The target is ferrous iron transport protein A from an Oscillospiraceae bacterium.

Target sequence: MFLSELRDNQSGVISSLNFDADFARRLSDMGFCNGEKVQKTCTAAFGSPMLYSAKDSEVALRRCDASRIEVTL

Starting antibody Fv, numbered sequentially along each chain: VH: QVQLVETGGGLVQPGGSLRLSCEASEITISDYRMTWVRQAPGKGLEWVSLITDNGETYLSDSLKGRFTVSRDNSKNTMNLEMNSLRAGDTAVYYCARFNIGRGRNLDVWGQGTTVTVSS VL: AIQLTQSPSSLSASVGDRVTITCQATHDVYKELNWYQQKPGKAPKLLIYDASNLQTGVPSRFSGSGFGTTFTFTISSLQPEDIATYFCHQVSSDSMIFGPGTKVEIK

Co-folded model of the target and the binder:
């Protein structure tokens, strides 16, 4: 399933990041990498952006970017 | 099957008020973002309002001050209060579920209820 | 604010024909462009989301493509039950916008 599909306060474990190398590296530096647990903390009223937390940081992702990250529950 | 059913449409005079209701079945309406969309006779679709799962409300700029969206969780309904109605408010009013998981789209629609504002 | 236009405004085609409809956005919407079918006297029905993804239960003769500002919707082989108006749709940060619609009729 995709990270964008988590409900607010639901967590998943990252299994794939489908981005160019620069963006994937920035996410990885913030703790968003394969095997890391991430939680969706809130979603804007119109569905984008979405706020996610990992061990090291919080990141606001556009829905389209969150839909390129695969997770397992 | 998820179903949405609108009620409360009818004929009303200019300046009048009307209350529309959208009842959901097979889902708990407060778990979702819900919308009102209207369509004037022979015209396209126009977004009216949004109510979020946490109860925040949004209306299109042209309707602020005249329309109010709300939710009654005990009846599993979303409501649209329409005041100071004008001829330009004549339309079929649809409720629809706003899906944000896979895309941002309106994935379930009701059948619509017709509001006619006529002098 | 983003505006959507559609072309053509209407068309008439024979059963079995390929039908193509175009939606143009005034601003880059990435792939976040949806297509709805509205049969006469009925509510709209979601067919395609995020430009090219087929909604569950929608026949495979419907397809979409596009990115950025230009999007296409195709019916590969028009059927009698496809008589409808087709709308593109985009969600912004504070509203939702629909295209003006394309009416499809059978000759």
């Amino acid at each position: 399933m995709f990270l964008s599909e988590l409900r607010d306060n639901q967590s998943g474990v990252i299994s794939s990041l489908n981005f160019d190398a620069d963006f994937a590296r920035r996410l990885s530096d913030m703790g968003f990498c394969n095997g890391e647990k991430v939680q969706k903390t809130c979603t804007a009223a119109f569905g984008s952006p979405m706020l996610y937390s990992a061990k090291d940081s919080e990141v606001a992702l556009r829905r389209c970017d969150a839909s390129r990250i695969e997770v397992t529950l | 099957q998820v179903q949405l059913v609108e009620t409360g449409g009818g004929l009303v005079q200019p300046g009048g008020s009307l209350r529309l209701s959208c009842e959901a079945s097979e889902i708990t309406i407060s778990d979702y973002r819900m919308t009102w969309v209207r369509q004037a006779p022979g015209k396209g679709l126009e977004w009216v309002s949004l109510i979020t799962d946490n109860g925040e409300t949004y209306l299109s700029d042209s309707l602020k001050g005249r329309f109010t969206v709300s939710r009654d969780n005990s009846k599993n309904t979303m409501n649209l209060e329409m005041n100071s109605l004008r001829a330009g408010d004549t339309a079929v009013y649809y409720c629809a579920r706003f899906n944000i998981g896979r895309g941002r789209n309106l994935d379930v629609w009701g059948q619509g209820t017709t509001v006619t504002v006529s002098s | 604010a983003i505006q959507l236009t559609q072309s053509p405004s209407s068309l008439s085609a024979s059963v079995g024909d390929r039908v193509t409809i175009t939606c143009q956005a005034t601003h880059d919407v990435y792939k976040e462009l949806n297509w709805y079918q509205q049969k006469p006297g009925k509510a709209p029905k979601l067919l395609i989301y995020d430009a090219s993804n087929l909604q569950t239960g929608v026949p495979s003769r419907f397809s979409g493509s596009g990115f950025g500002t230009t999007f296409t919707f195709t019916i590969s082989s028009l059927q009698p039950e496809d008589i409808a108006t087709y709308f593109c749709h985009q969600v912004s940060s504070d509203s939702m916008i629909f295209g003006p619609g394309t009416k499809v009729e059978i000759k």

All structures and binding outcomes here were predicted by computation, not measured.

## Variant 1: heavy R102Y, light Y30D

Heavy Arg102 in CDR-H3 formed a salt bridge with target Glu5, and light Tyr30 in CDR-L1 rested against target Cys64. Together, the edits were predicted to stabilize the complex, and this became the working design. Tyr102 still packed against Glu5, while Asp30 kept the Cys64 contact and paired with target Arg68. The new charge pair may have outweighed the lost one, though neither edit was tested alone.

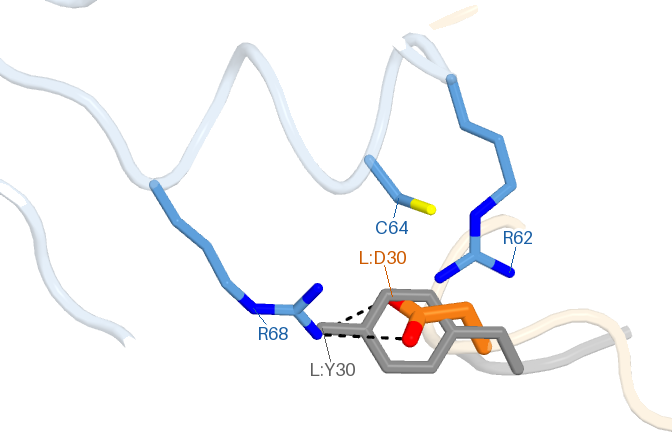
Light Y30D near target Arg62, Cys64 and Arg68, with the old side chain gray, the new one orange and the target blue. Here and below, any dashes link polar atoms that lie close in one sampled model; only those that persist from model to model count as bonds in the text.

## Variant 2: heavy L50W, heavy G101T

Heavy Leu50 in CDR-H2 lay against target Ala45 and Phe46; heavy Gly101 grazed target Glu5. The variant was far less likely to bind, by the model, which could not place it reliably. Tryptophan may have crowded Phe46, or threonine's branched side chain may have strained CDR-H3.

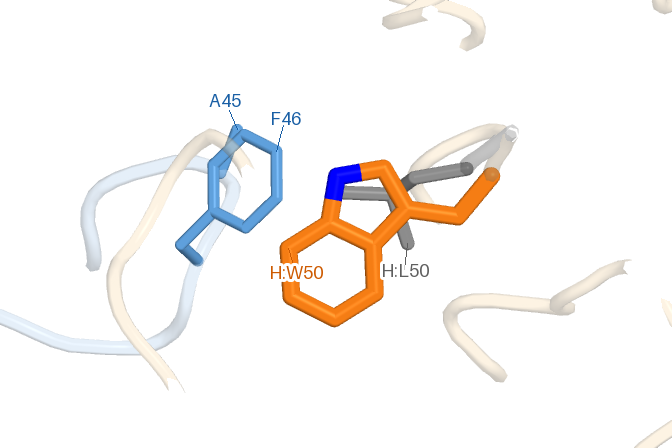
Heavy L50W, overlaid on the earlier pose, beside target Ala45 and Phe46.

## Variant 3: heavy G101P, light D50N

These edits replaced heavy Gly101, at the edge of target Glu5, and light Asp50, a CDR-L2 partner of target Arg63. A large predicted loss followed. The pose shifted, neither new residue held a stable contact, and light Glu32 left target Cys64. Both proline's rigid backbone and the missing salt bridge were plausible causes.

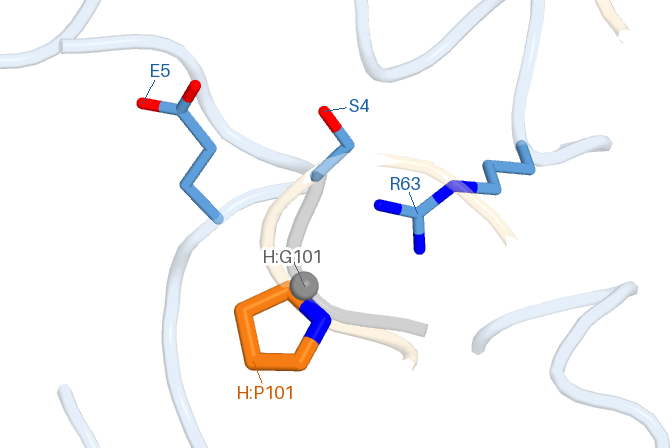
Heavy G101P with target Ser4, Glu5 and Arg63.

## Variant 4: heavy L50V, heavy Y58F

Heavy Leu50 and Tyr58, both in CDR-H2, each touched target Ala45 and Phe46. Trimming them was expected to reduce affinity sharply. Phe58 kept both contacts, but the shorter Val50 reached only Phe46. Looser packing could explain the drop, although the lost tyrosine hydroxyl may also have mattered.

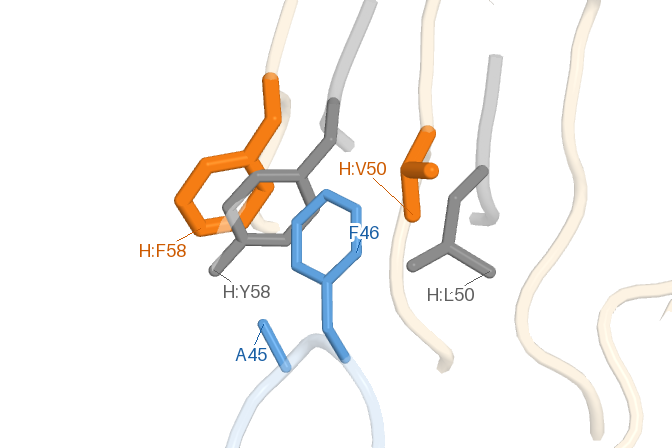
Heavy Y58F and L50V against target Ala45 and Phe46.

## Variant 5: light S93D

Light Ser93 in CDR-L3 only brushed target Phe46. With aspartate there, the antibody was predicted to bind more tightly, and the edit entered the working design. Asp93 lightly touched target Phe46, Ser48 and Pro49, and heavy Arg104 no longer sat close to target Arg63. Relief of that repulsion between positive charges may have contributed.

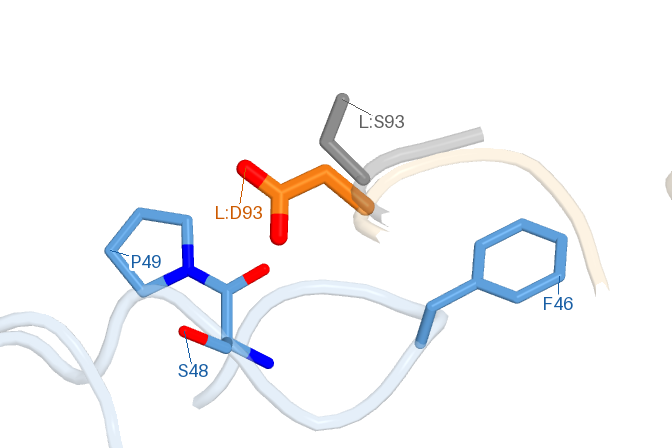
Light S93D beside target Phe46, Ser48 and Pro49.

## Variant 6: heavy I100T, light D30E

Heavy Ile100 in CDR-H3 covered target Thr43 and Gly47, while light Asp30 paired with target Arg68. The model rated this variant less likely to bind. Thr100 gained a backbone hydrogen bond to target Arg63 but lost Thr43, and Glu30 missed Arg68. The salt bridge from light Asp50 to Arg63 and the hydrogen bond from light Lys31 to target Ser67 also broke. Keeping the charge at light position 30 was apparently not enough to preserve this polar network.

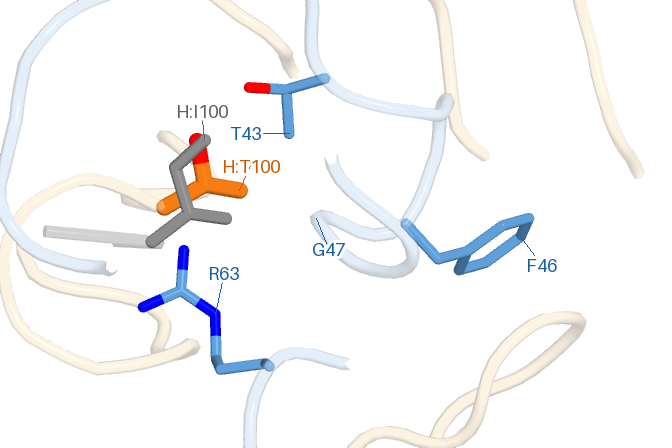
Heavy I100T among target Thr43, Phe46, Gly47 and Arg63.

## Variant 7: heavy Y102F

Heavy Tyr102 leaned on target Glu5. Removing its hydroxyl left predicted affinity essentially unchanged, and the working design kept tyrosine. Phe102 made the same contact, suggesting that the ring did the work.

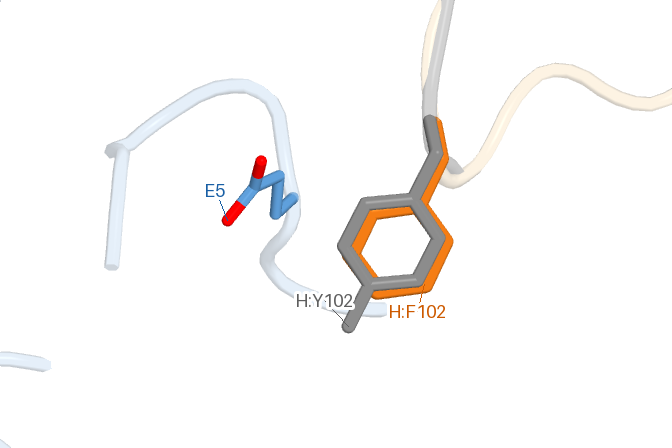
Heavy Y102F next to target Glu5.

## Variant 8: light D94L

Light Asp94 in CDR-L3 had only a glancing contact with target Phe46. Leucine was predicted to destabilize the complex greatly. It touched Phe46 just as faintly, and light Lys31 lost its bond to target Ser67. These contacts did not explain so large a loss; aspartate may have supported the loop's shape.

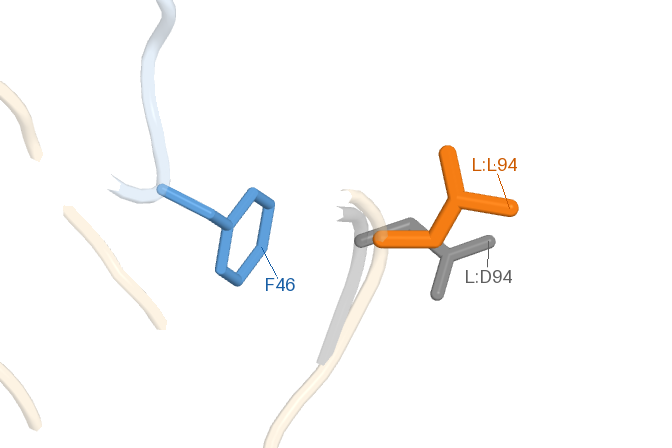
Light D94L near target Phe46.

## Variant 9: heavy Y102E, light D94N

Heavy Tyr102 packed against target Glu5, and light Asp94 skimmed target Phe46. The edited antibody was predicted to bind more weakly. Glu102 left Glu5, perhaps repelled by its like charge, and barely reached target Arg63; Asn94 still skimmed Phe46. Light Asp50 lost its salt bridge to Arg63, and heavy Arg104 again approached that arginine. Either edit could have been responsible.

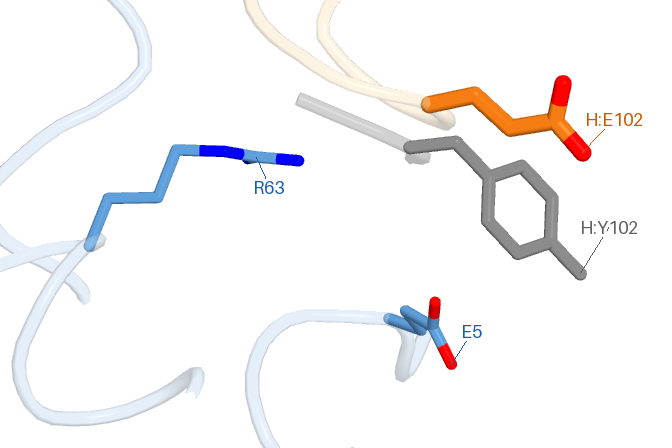
Heavy Y102E with target Glu5 and Arg63.

## Variant 10: heavy G103T, heavy R104P

In CDR-H3, heavy Gly103 grazed target Arg63, while heavy Arg104 hydrogen-bonded to the backbone of target Phe46 and lay along Gly47, Ser48 and Arg63. The predicted loss was large. Both new residues made only faint contacts, and proline could not donate that hydrogen bond. Heavy Tyr102 gained hydrogen bonds, but light Asp30 and Glu32 lost their salt bridges, suggesting that the altered loop disturbed the light chain's contacts too.

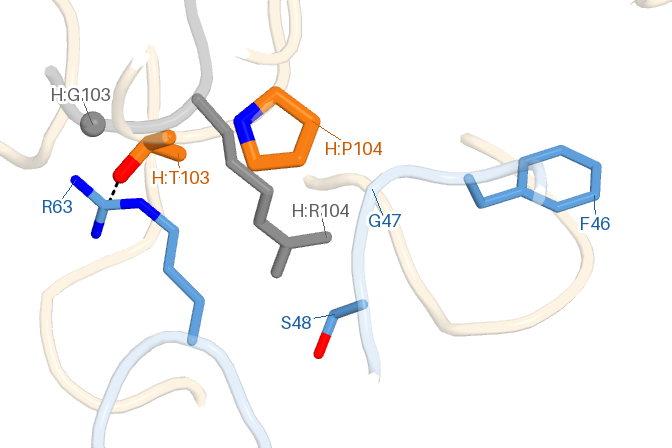
Heavy R104P and G103T beside target Phe46, Gly47, Ser48 and Arg63.

## Variant 11: heavy Y58M, light E32V

Heavy Tyr58 flanked target Ala45 and Phe46; light Glu32 in CDR-L1 paired with target Arg63 and touched Cys64. Expected affinity fell steeply. Met58 retained only Phe46, Val32 had no lasting contact, and light Asp30 and Lys31 let go of the target helix. Losing the ring, the charge or both probably loosened the fit.

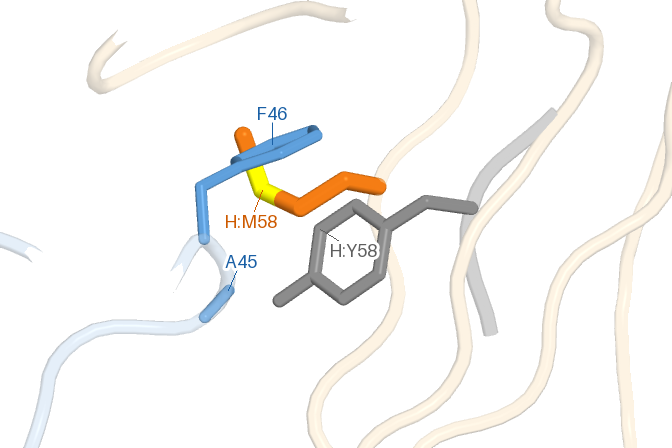
Heavy Y58M against target Ala45 and Phe46.

## Variant 12: heavy R33S, light D93S

Heavy Arg33 in CDR-H1 hydrogen-bonded to the backbone of target Thr43, Ala44 and Ala45, and light Asp93 brushed target Phe46, Ser48 and Pro49. By the model, binding became much less likely, and no dependable pose emerged. Earlier designs had docked with Ser93, so suspicion fell mainly on Ser33, which was probably too short to replace arginine's bonds.

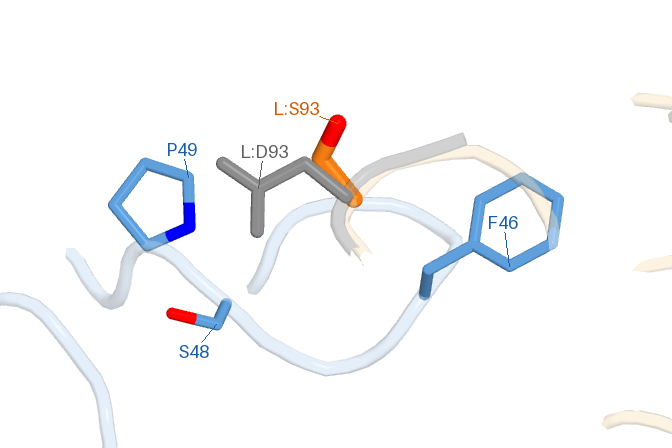
Light D93S, overlaid on the earlier pose, near target Phe46, Ser48 and Pro49.

## Variant 13: light D30N, light V91P

Light Asp30 engaged target Cys64 and Arg68, and light Val91 in CDR-L3 pressed against target Phe46. This pair was predicted to destabilize the complex severely. Neutral Asn30 kept Cys64 but lost the salt bridge, and Pro91 made no consistent contact. Light Lys31, light Asp50 and heavy Tyr102 lost interactions as well, so the damage seemed to spread beyond the edited sites.

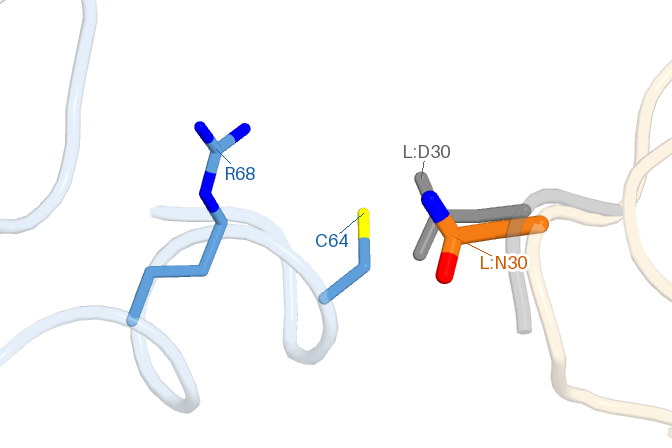
Light D30N with target Cys64 and Arg68.

## Variant 14: heavy F98Q, light D30E

Heavy Phe98 in CDR-H3 met target Phe46, while light Asp30 contacted target Cys64 and Arg68. The result was a major predicted loss, with the pose left uncertain. Glu30 had allowed docking in variant 6, which pointed toward polar Gln98 as a poor partner for the Phe46 ring, without isolating it.

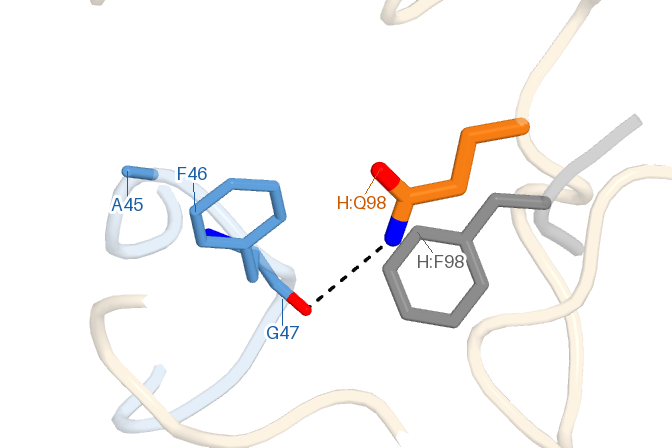
Heavy F98Q near target Ala45, Phe46 and Gly47.

## Variant 15: heavy R33L, light D94G

Heavy Arg33 held the backbone of target Thr43 through Ala45, and light Asp94 just reached target Phe46. The variant was predicted to bind far more weakly and had no trustworthy pose. Leucine's side chain cannot form hydrogen bonds, consistent with variant 12, but glycine may also have loosened CDR-L3.

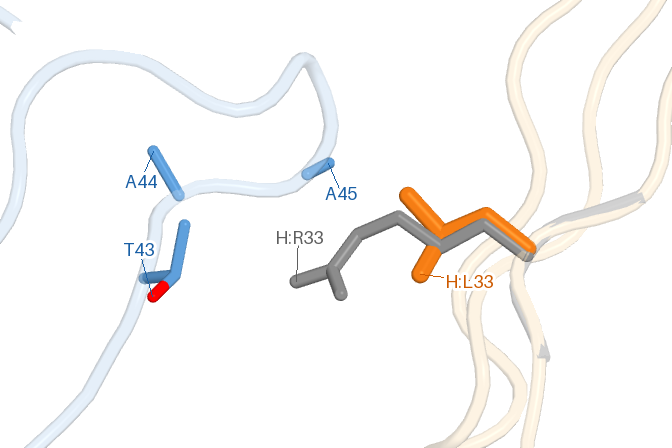
Heavy R33L, overlaid on the earlier pose, beside target Thr43, Ala44 and Ala45.

## Variant 16: heavy G101Q, light D93E

Heavy Gly101 lightly touched target Ser4 and Glu5, as light Asp93 did target Phe46, Ser48 and Pro49. The edits were expected to enhance affinity, and both joined the working design. Gln101 packed against Glu5 and hydrogen-bonded to its backbone, while Glu93 settled against Ser48. The longer side chains probably turned marginal contacts into useful ones, although light Lys31 now sat near the like-charged target Arg68. Unlike threonine or proline, glutamine may have added reach without constraining CDR-H3.

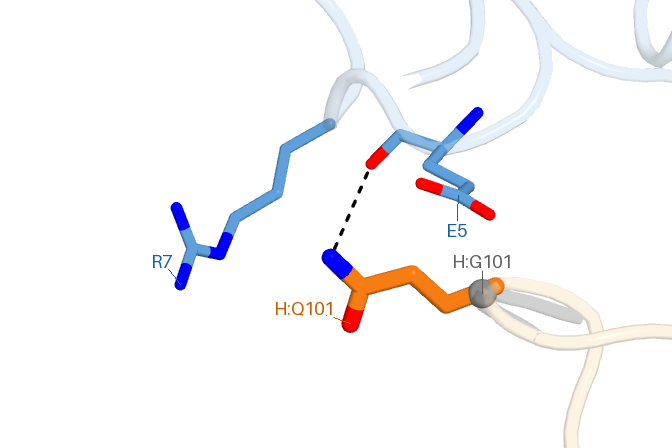
Heavy G101Q near target Glu5 and Arg7.

## The resulting design

Variant 16 was the best overall, carrying heavy G101Q and R102Y and light Y30D and S93E relative to the start. It was predicted to bind far more tightly than the starting antibody, with a confidently modelled interface.

Final sequence: VH: QVQLVETGGGLVQPGGSLRLSCEASEITISDYRMTWVRQAPGKGLEWVSLITDNGETYLSDSLKGRFTVSRDNSKNTMNLEMNSLRAGDTAVYYCARFNIQYGRNLDVWGQGTTVTVSS VL: AIQLTQSPSSLSASVGDRVTITCQATHDVDKELNWYQQKPGKAPKLLIYDASNLQTGVPSRFSGSGFGTTFTFTISSLQPEDIATYFCHQVSEDSMIFGPGTKVEIK

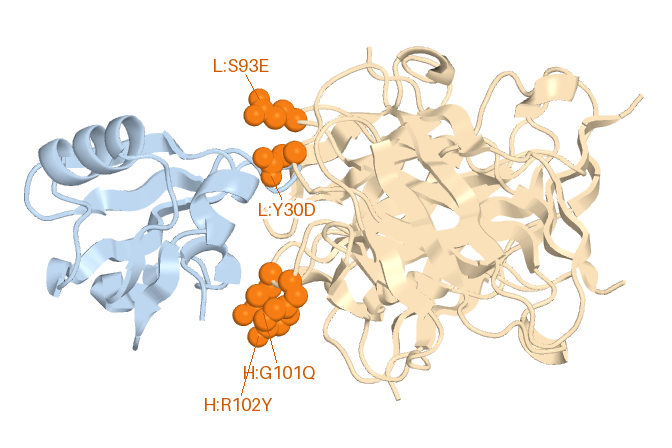
The whole final complex, with the target pale blue, the antibody pale orange and side chains that differ from the start shown as orange spheres.

## What the target wants

The predictions favored a close hydrophobic and aromatic enclosure for target Phe46, built from heavy Trp47, Leu50, Tyr58 and Phe98 and light Val91. They also favored long hydrogen-bond donors, heavy Arg33 and Arg104, for the backbone of that target loop, with heavy Ile100 covering target Thr43 and Gly47.

Target Arg63 and Arg68 were best met by acidic residues: light Glu32 and Asp50 for the first, and light Asp30 for the second. At the margins, the model preferred an acid at light 93, aspartate at light 94, and glutamine at heavy 101 with an aromatic ring at heavy 102 against target Glu5.

The predictions argued against resizing the residues around Phe46 or making them polar, replacing either of those heavy-chain arginines, neutralizing the light-chain acids, or adding proline to the CDR3 loops. Most of these warnings came from paired edits, so the individual contributions remained uncertain.